Recognition of an Addiction Module Protein by an Antibody Fv

A lone tyrosine sits on a helix among acidic and aliphatic side chains, marking the site where an antibody Fv is modelled against its target, an addiction module protein from Gammaproteobacteria. No binding was measured: every structure and outcome described here is a computed prediction.

Target sequence: MSAQTLRQQVHHIADELPPEATWDDVLYQVELHASIERGLAQVRAGNTIPAEDVRAQLQAELKATQ

Starting design: VH: QVQLVQSGAEVKKPGASVKVSCKAFYYTFTDYVIHWVRQAPGQGLEWVGWIRVGGGKTRYAQKFQGRVTMTRDTSISTAYMELSRLRSDDTAVYYCARQHPITLSITIGYWGQGTMVTVSS VL: DIQMTQSPSSVSASVGDRVTIACQASQSVSNFLNWYQQRPGKAPQLLIYKASNLQSGVPSRFSGSGSGTDFTLTINSLQPEDFATYYCQQGYYYPATFGGGTKLEIK

Residues marked VH or VL belong to the antibody, and all others to the target. Numbering runs sequentially along each chain and follows no antibody convention.

At the start, VH Arg52 lies against that tyrosine, Tyr28, and forms a salt bridge with Asp25. VH Lys57 pairs with Asp24, and VL Lys50 with Glu16. From CDR-H3, VH Ile102 meets Leu32, while VH Leu104 touches Pro18, Asp25 and Gln29. Aromatic side chains of VL line the stretch from Glu16 to Glu20. Each design below is made from the current lead, initially this starting Fv, and compared with it.

Design 1. The mutation is VH Arg52 to Ser, replacing the CDR-H2 residue that pairs with Asp25 and rests on Tyr28. Under this mutation, predicted binding to the target is far worse, and arginine stays. No reliable pose emerges. Serine is short and neutral, so it probably supplies neither the charge for the carboxylate nor the reach to cover the ring.

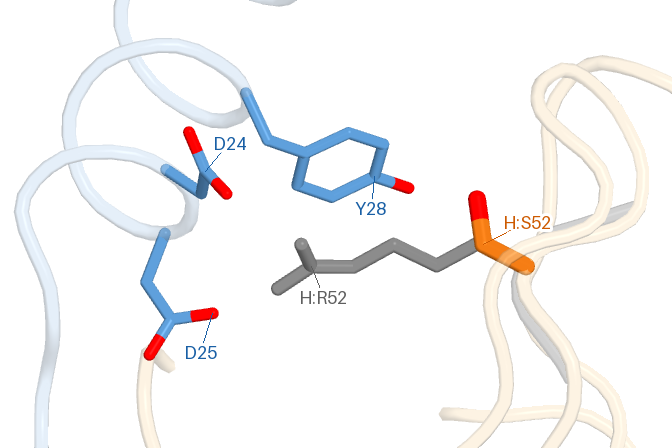
VH Arg52 to Ser, with the old side chain in gray, the new one in orange, and target Asp24, Asp25 and Tyr28 in blue. The close-ups each come from a single predicted structure, whose polar contacts are dashed; only those that persist from model to model count as bonds in the text.

Design 2. VH Asp31 to Tyr, VH Gly54 to Leu and VL Phe32 to Tyr come together. The aspartate grazes Tyr28, the glycine has no lasting contact, and the phenylalanine leans on Glu16. If these mutations go ahead, the current lead is expected to be outperformed, so all three are carried forward. In a shifted pose, VH Tyr31 covers Leu32, Ser35 and Ile36, VH Leu54 meets Glu31 and Leu32, and VL Tyr32 hydrogen-bonds to Glu16. Among other adjustments, VH Val33 reaches Tyr28 and VH Ile102 leaves Leu32. Burial of the helix's nonpolar face is a plausible reason, although no single mutation can be credited.

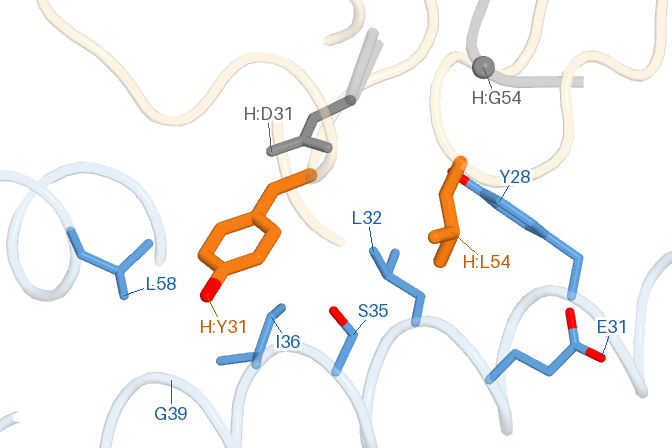
VH Asp31 to Tyr and VH Gly54 to Leu, with target Tyr28, Glu31, Leu32, Ser35 and Ile36.

Design 3. VH Tyr27 to Phe removes a hydroxyl from a CDR-H1 residue with no stable target contact. When it is applied, the strength of binding should remain about the same, and the current lead stands. Phenylalanine finds no partner either, which suggests that the hydroxyl contributes little to recognition.

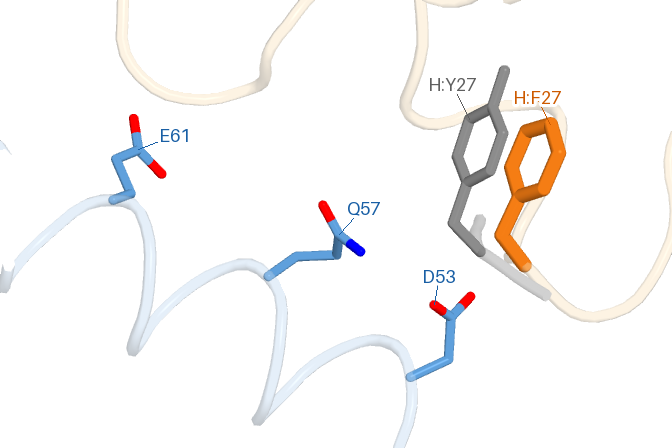
VH Tyr27 to Phe, with target Asp53, Gln57 and Glu61.

Design 4. VH Arg52 to His exchanges the partner of Asp25 and Tyr28 for an imidazole. With histidine in place, the target is predicted to be engaged far worse than by the current lead, which is kept. The complex cannot be placed with confidence. Histidine is shorter than arginine and mostly uncharged at neutral pH, so it is unlikely to reproduce the salt bridge.

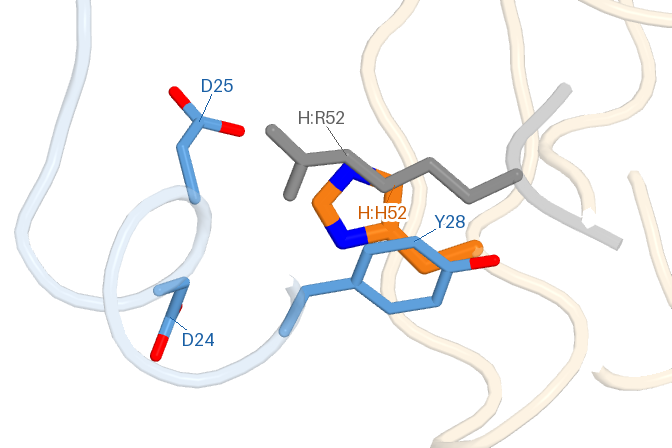
VH Arg52 to His, with target Asp24, Asp25 and Tyr28.

Design 5. This design combines VH Leu54 to Phe, VH Arg98 to Trp and VL Asn53 to Ser. Of the old residues, only the leucine steadily touches the target, at Glu31 and Leu32. Under these mutations, modelled binding is far worse, and none is retained. There is no dependable pose to interpret. Phenylalanine might crowd the helix, or tryptophan might disturb the base of CDR-H3, but the effects cannot be separated.

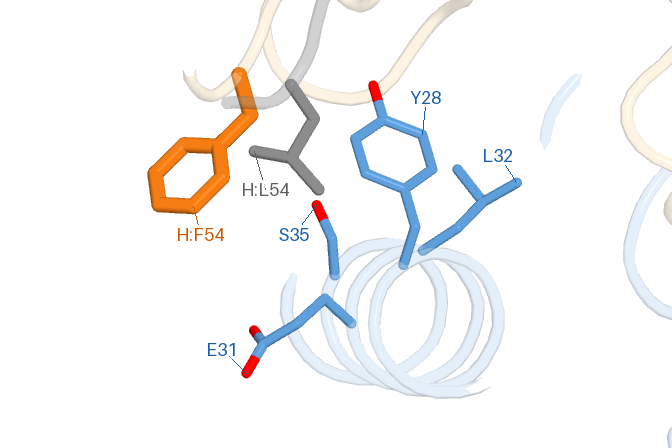
VH Leu54 to Phe, with target Tyr28, Glu31, Leu32 and Ser35.

Design 6. VH Val33 to Pro alters a CDR-H1 residue that sits against Tyr28. If this mutation goes ahead, the current lead is predicted to be surpassed, and proline is carried forward. Proline itself only brushes Tyr28. Elsewhere, VH Tyr31 gains a hydrogen bond to the Ser35 backbone, VH Tyr32 meets Glu61 and VH Pro101 meets Ala64, while VH Leu104 loses a contact with Glu16. The benefit appears indirect, perhaps arising from how the loops settle once valine is gone.

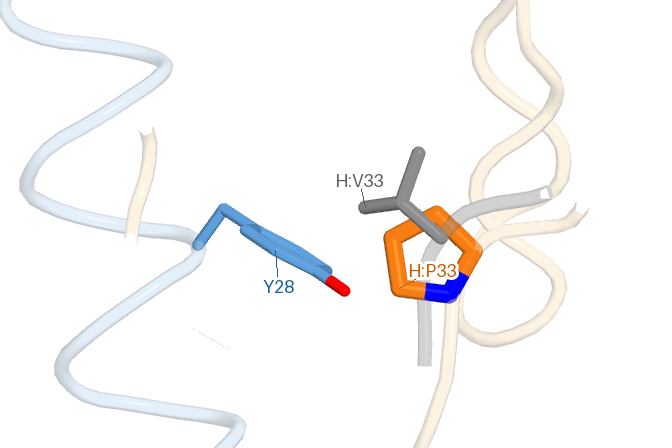
VH Val33 to Pro, with target Tyr28.

Design 7. VH Tyr27 to Leu replaces a ring that now skims Gln57. When it is applied, the hold on the target should persist essentially unchanged, so tyrosine stays. Leucine rests on Val54 and Gln57, and VH Ile102 reaches Thr65 but loses its backbone hydrogen bond to Glu61. VL Tyr49 also parts from Ala64. These exchanges near the target's C terminus may cancel, or may simply matter little.

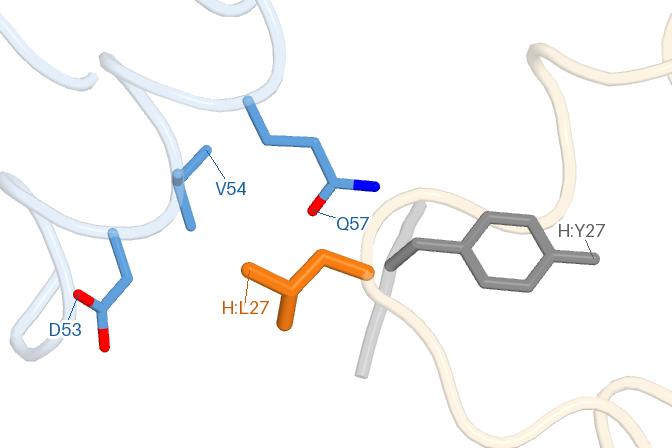
VH Tyr27 to Leu, with target Asp53, Val54 and Gln57.

Design 8. VH Pro101 to Gly removes a CDR-H3 ring that touches Ala64. With glycine in place, the target is engaged better in the prediction, and this design becomes the current lead. Glycine has no steady contact, but VH Leu104 now lies against Tyr28. VH Tyr32 and VH His100 let go of Glu61, and VL Tyr49 of Ala64. A more permissive backbone may seat the leucine better at the centre of the site, outweighing the peripheral losses.

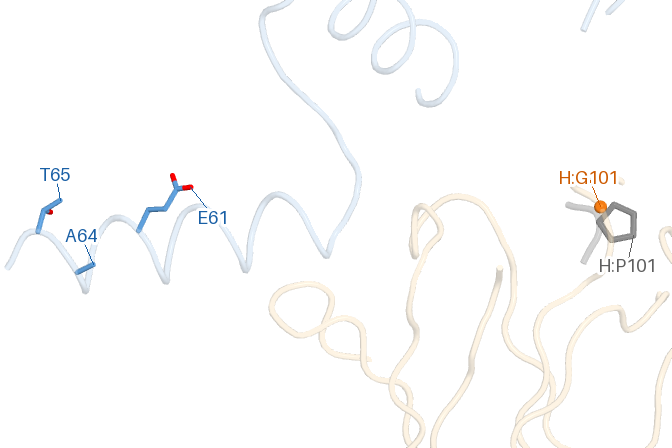
VH Pro101 to Gly, with target Glu61, Ala64 and Thr65.

Design 9. The mutations are VH Gly55 to Arg, VH Leu104 to Val and VL Tyr32 to Phe. The glycine has no regular partner, the leucine nestles among Pro18, Asp25, Tyr28 and Gln29, and the tyrosine hydrogen-bonds to Glu16. Under this combination, computed binding is worse, and it is set aside. VH Arg55 forms a salt bridge with Glu31, but phenylalanine scarcely meets Glu16, and valine falls short of Tyr28, which VH Leu54 now touches. Poorer filling by valine may outweigh the added ion pair, though this is not isolated.

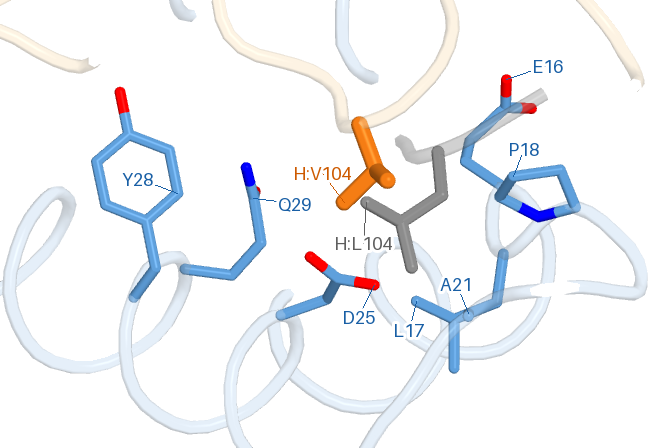
VH Leu104 to Val, with target Pro18, Asp25, Tyr28 and Gln29.

Design 10. VH Tyr31 to Arg, VH Leu54 to Ile and VL Tyr94 to Asn change residues that touch, respectively, Ile36, the Glu31 and Leu32 pair, and Glu20. When they are applied, the association should weaken, so the current lead remains. The pose shifts, and arginine keeps Ile36 while adding a hydrogen bond to Ser35 and a salt bridge with Glu61. Isoleucine loses steady contact, asparagine retains only the backbone hydrogen bond to Glu20, and VH Leu104 leaves Tyr28. The new polar contacts apparently do not repay the lost packing.

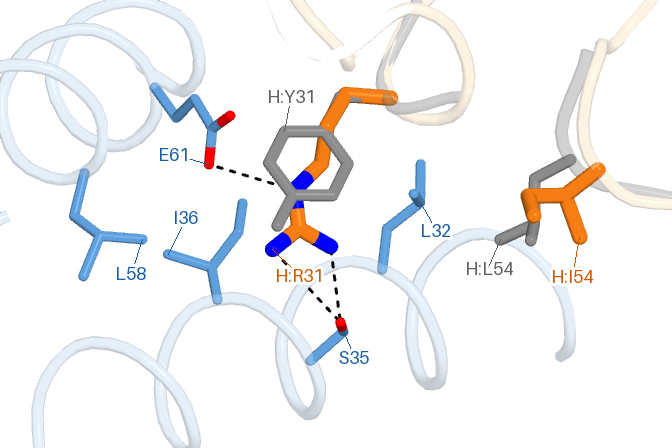
VH Tyr31 to Arg and VH Leu54 to Ile, with target Leu32, Ser35, Ile36 and Glu61.

Design 11. VL Tyr93 to Phe modifies a CDR-L3 ring lying over Pro19 and Glu20. With phenylalanine in place, the target is expected to be engaged about as well as by the current lead, which is kept. The same contacts persist, suggesting that the ring does the work without help from its hydroxyl.

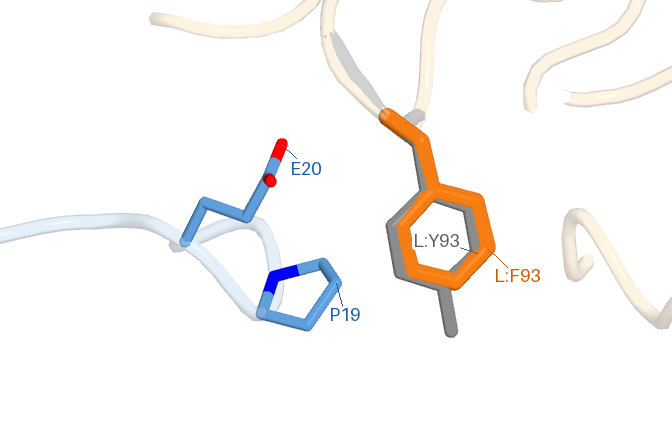
VL Tyr93 to Phe, with target Pro19 and Glu20.

Design 12. VL Tyr32 to Asn shortens the CDR-L1 residue that hydrogen-bonds to Glu16. If it goes ahead, the current lead is predicted to be roughly matched as a binder, and tyrosine stays. Asparagine makes no lasting contact, so the hydrogen bond seems dispensable, perhaps because water or VL Lys50 can satisfy the carboxylate.

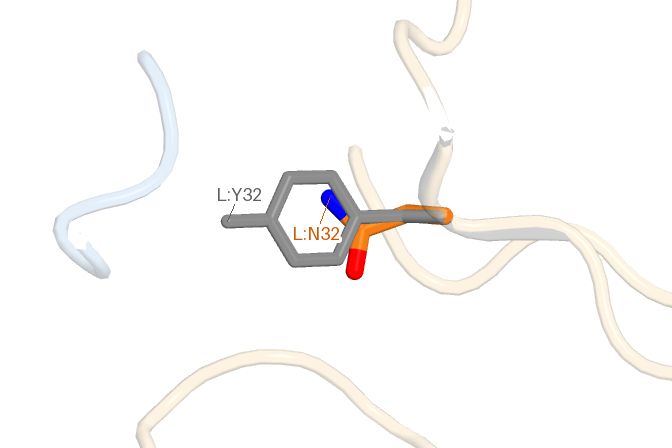
VL Tyr32 to Asn, with no target residue near enough to be drawn.

Design 13. VH Arg52 to Val puts a nonpolar branch where arginine meets Asp25 and Tyr28. Under this mutation, predicted binding is far worse, and it is not adopted. Valine still touches Tyr28, while VH Lys57 and VH Arg59 form salt bridges with Asp25. VH Lys57 abandons Asp24, however, and VL Tyr92 leaves Pro18. Neighbouring cations thus seem unable to replace one well-placed arginine.

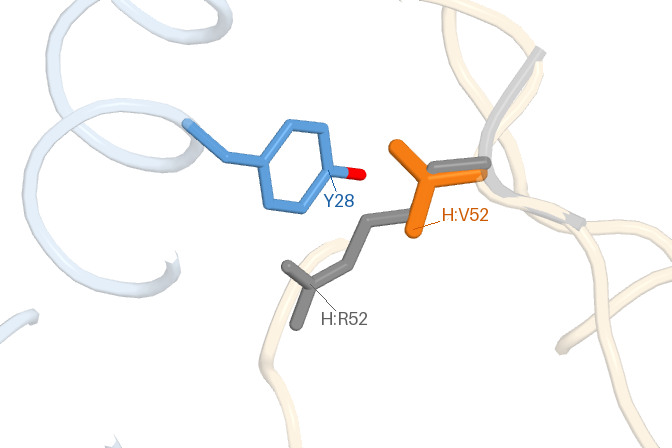
VH Arg52 to Val, with target Tyr28.

Design 14. VH Pro33 to Thr replaces a residue in glancing contact with Tyr28. If this mutation goes ahead, the current lead should be about equalled as a binder, and proline is retained. Threonine touches Tyr28 just as lightly. Proline's rigidity therefore seems unnecessary, and the contacts do not clearly explain why valine, so like threonine in shape, does less well.

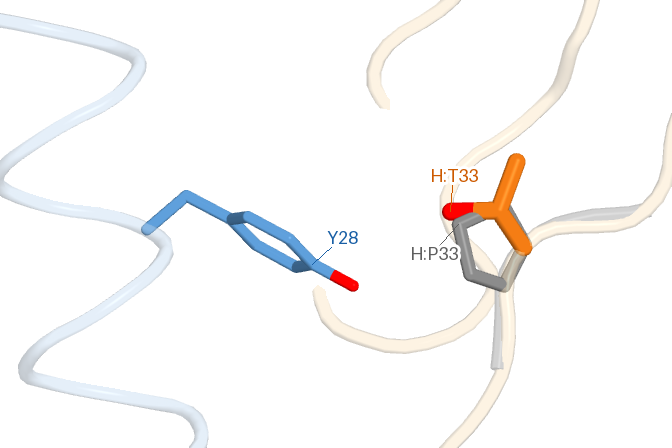
VH Pro33 to Thr, with target Tyr28.

Design 15. VH Tyr31 to Asn and VH Leu54 to Gly alter the residues covering Glu31, Leu32 and Ile36, while VL Tyr32 to Arg replaces a hydrogen-bond partner of Glu16. When all are applied, binding is expected to weaken, and the current lead stands. Arginine forms a salt bridge with Glu16 and hydrogen-bonds to its backbone, and asparagine touches Leu32. Glycine has no stable contact, VH Leu104 loses Tyr28, and VH Thr103 loses Glu16. Reduced cover of the helix is a likely cost, despite gains such as VH Ile102 reaching His33.

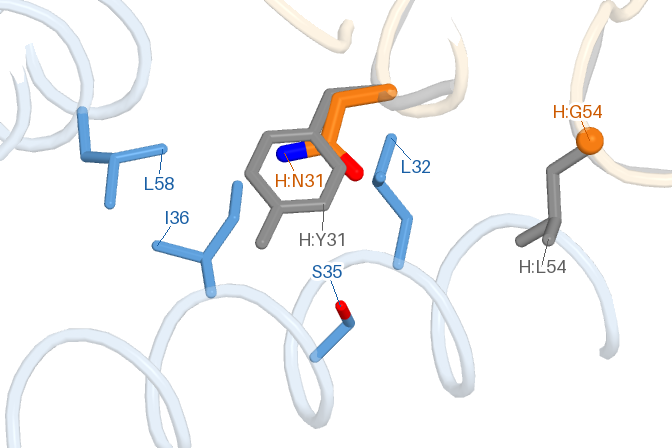
VH Tyr31 to Asn and VH Leu54 to Gly, with target Leu32, Ser35, Ile36 and Leu58.

Design 16. VH Arg52 to Glu accompanies VL Tyr92 to Phe and VL Tyr93 to Arg. The old arginine meets Asp25 and Tyr28, and the tyrosines together span Pro18 to Glu20. With these mutations in place, modelled engagement is far worse than for the current lead, and none is kept. No trustworthy pose results. Repulsion between the new glutamate and Asp25 is plausible, and losing the arginine could suffice, so the VL mutations cannot be judged.

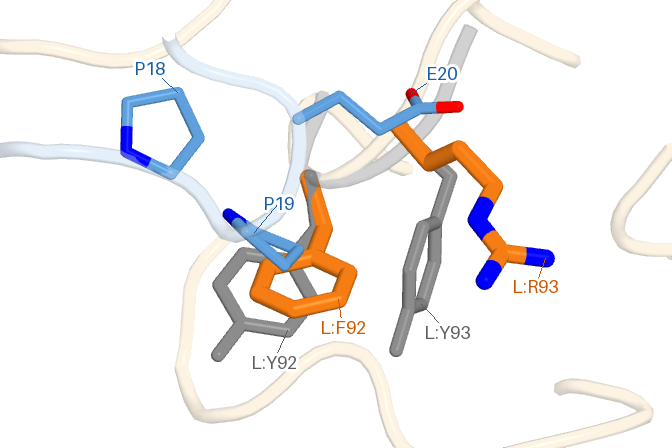
VL Tyr92 to Phe and VL Tyr93 to Arg, with target Pro18, Pro19 and Glu20.

Design 17. The mutations are VH Thr103 to Arg, VL Tyr32 to His and VL Tyr92 to Lys. The first two old residues contact Glu16, and the third lies across Pro18 and Pro19. Under this set, computed binding is worse, leaving the current lead unchanged. Arginine forms a salt bridge with Glu16 and touches Glu61, but histidine has no steady partner, lysine keeps only Pro19, and VL Tyr94 no longer rests against Glu20. An added ion pair probably compensates poorly for aromatic cover of this loop.

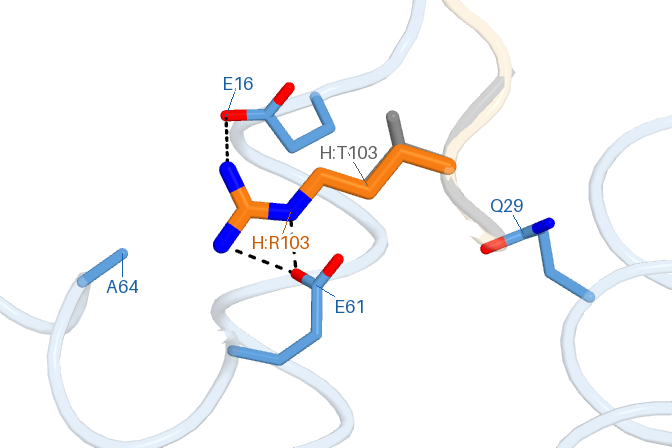
VH Thr103 to Arg, with target Glu16, Gln29, Glu61 and Ala64.

The best of the series is design 8, which carries VH Asp31 to Tyr, VH Val33 to Pro, VH Gly54 to Leu, VH Pro101 to Gly and VL Phe32 to Tyr. It is predicted to bind far better than the starting design, and its interface is modelled with confidence.

Final design: VH: QVQLVQSGAEVKKPGASVKVSCKAFYYTFTYYPIHWVRQAPGQGLEWVGWIRVLGGKTRYAQKFQGRVTMTRDTSISTAYMELSRLRSDDTAVYYCARQHGITLSITIGYWGQGTMVTVSS VL: DIQMTQSPSSVSASVGDRVTIACQASQSVSNYLNWYQQRPGKAPQLLIYKASNLQSGVPSRFSGSGSGTDFTLTINSLQPEDFATYYCQQGYYYPATFGGGTKLEIK

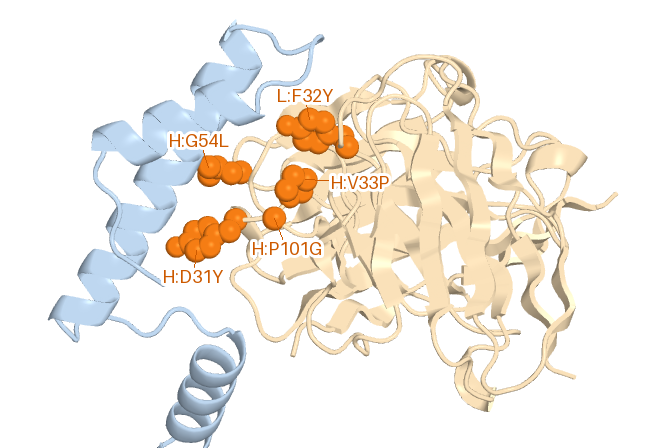
The whole final complex, with the target in pale blue, the antibody in pale orange, and side chains that differ from the start as orange spheres.

Above all, the predictions favour arginine at VH 52, where one side chain both pairs with Asp25 and covers Tyr28. Lysines at VH 57 and VL 50 complement Asp24 and Glu16, although neither is varied. The nonpolar face of the helix appears to suit substantial hydrophobic or aromatic partners, such as VH Tyr31, VH Leu54 and VH Leu104, and the Pro18 to Glu20 loop appears to suit rings at VL 92 to 94. These packing preferences rest mostly on combined mutations.

In the supporting loops, the predictions prefer glycine to proline at VH 101, and proline or threonine to valine at VH 33, while VH 27 and VL 32 allow some latitude. They weigh against replacing VH Arg52, and against giving up packing for extra salt bridges, even on so acidic a site.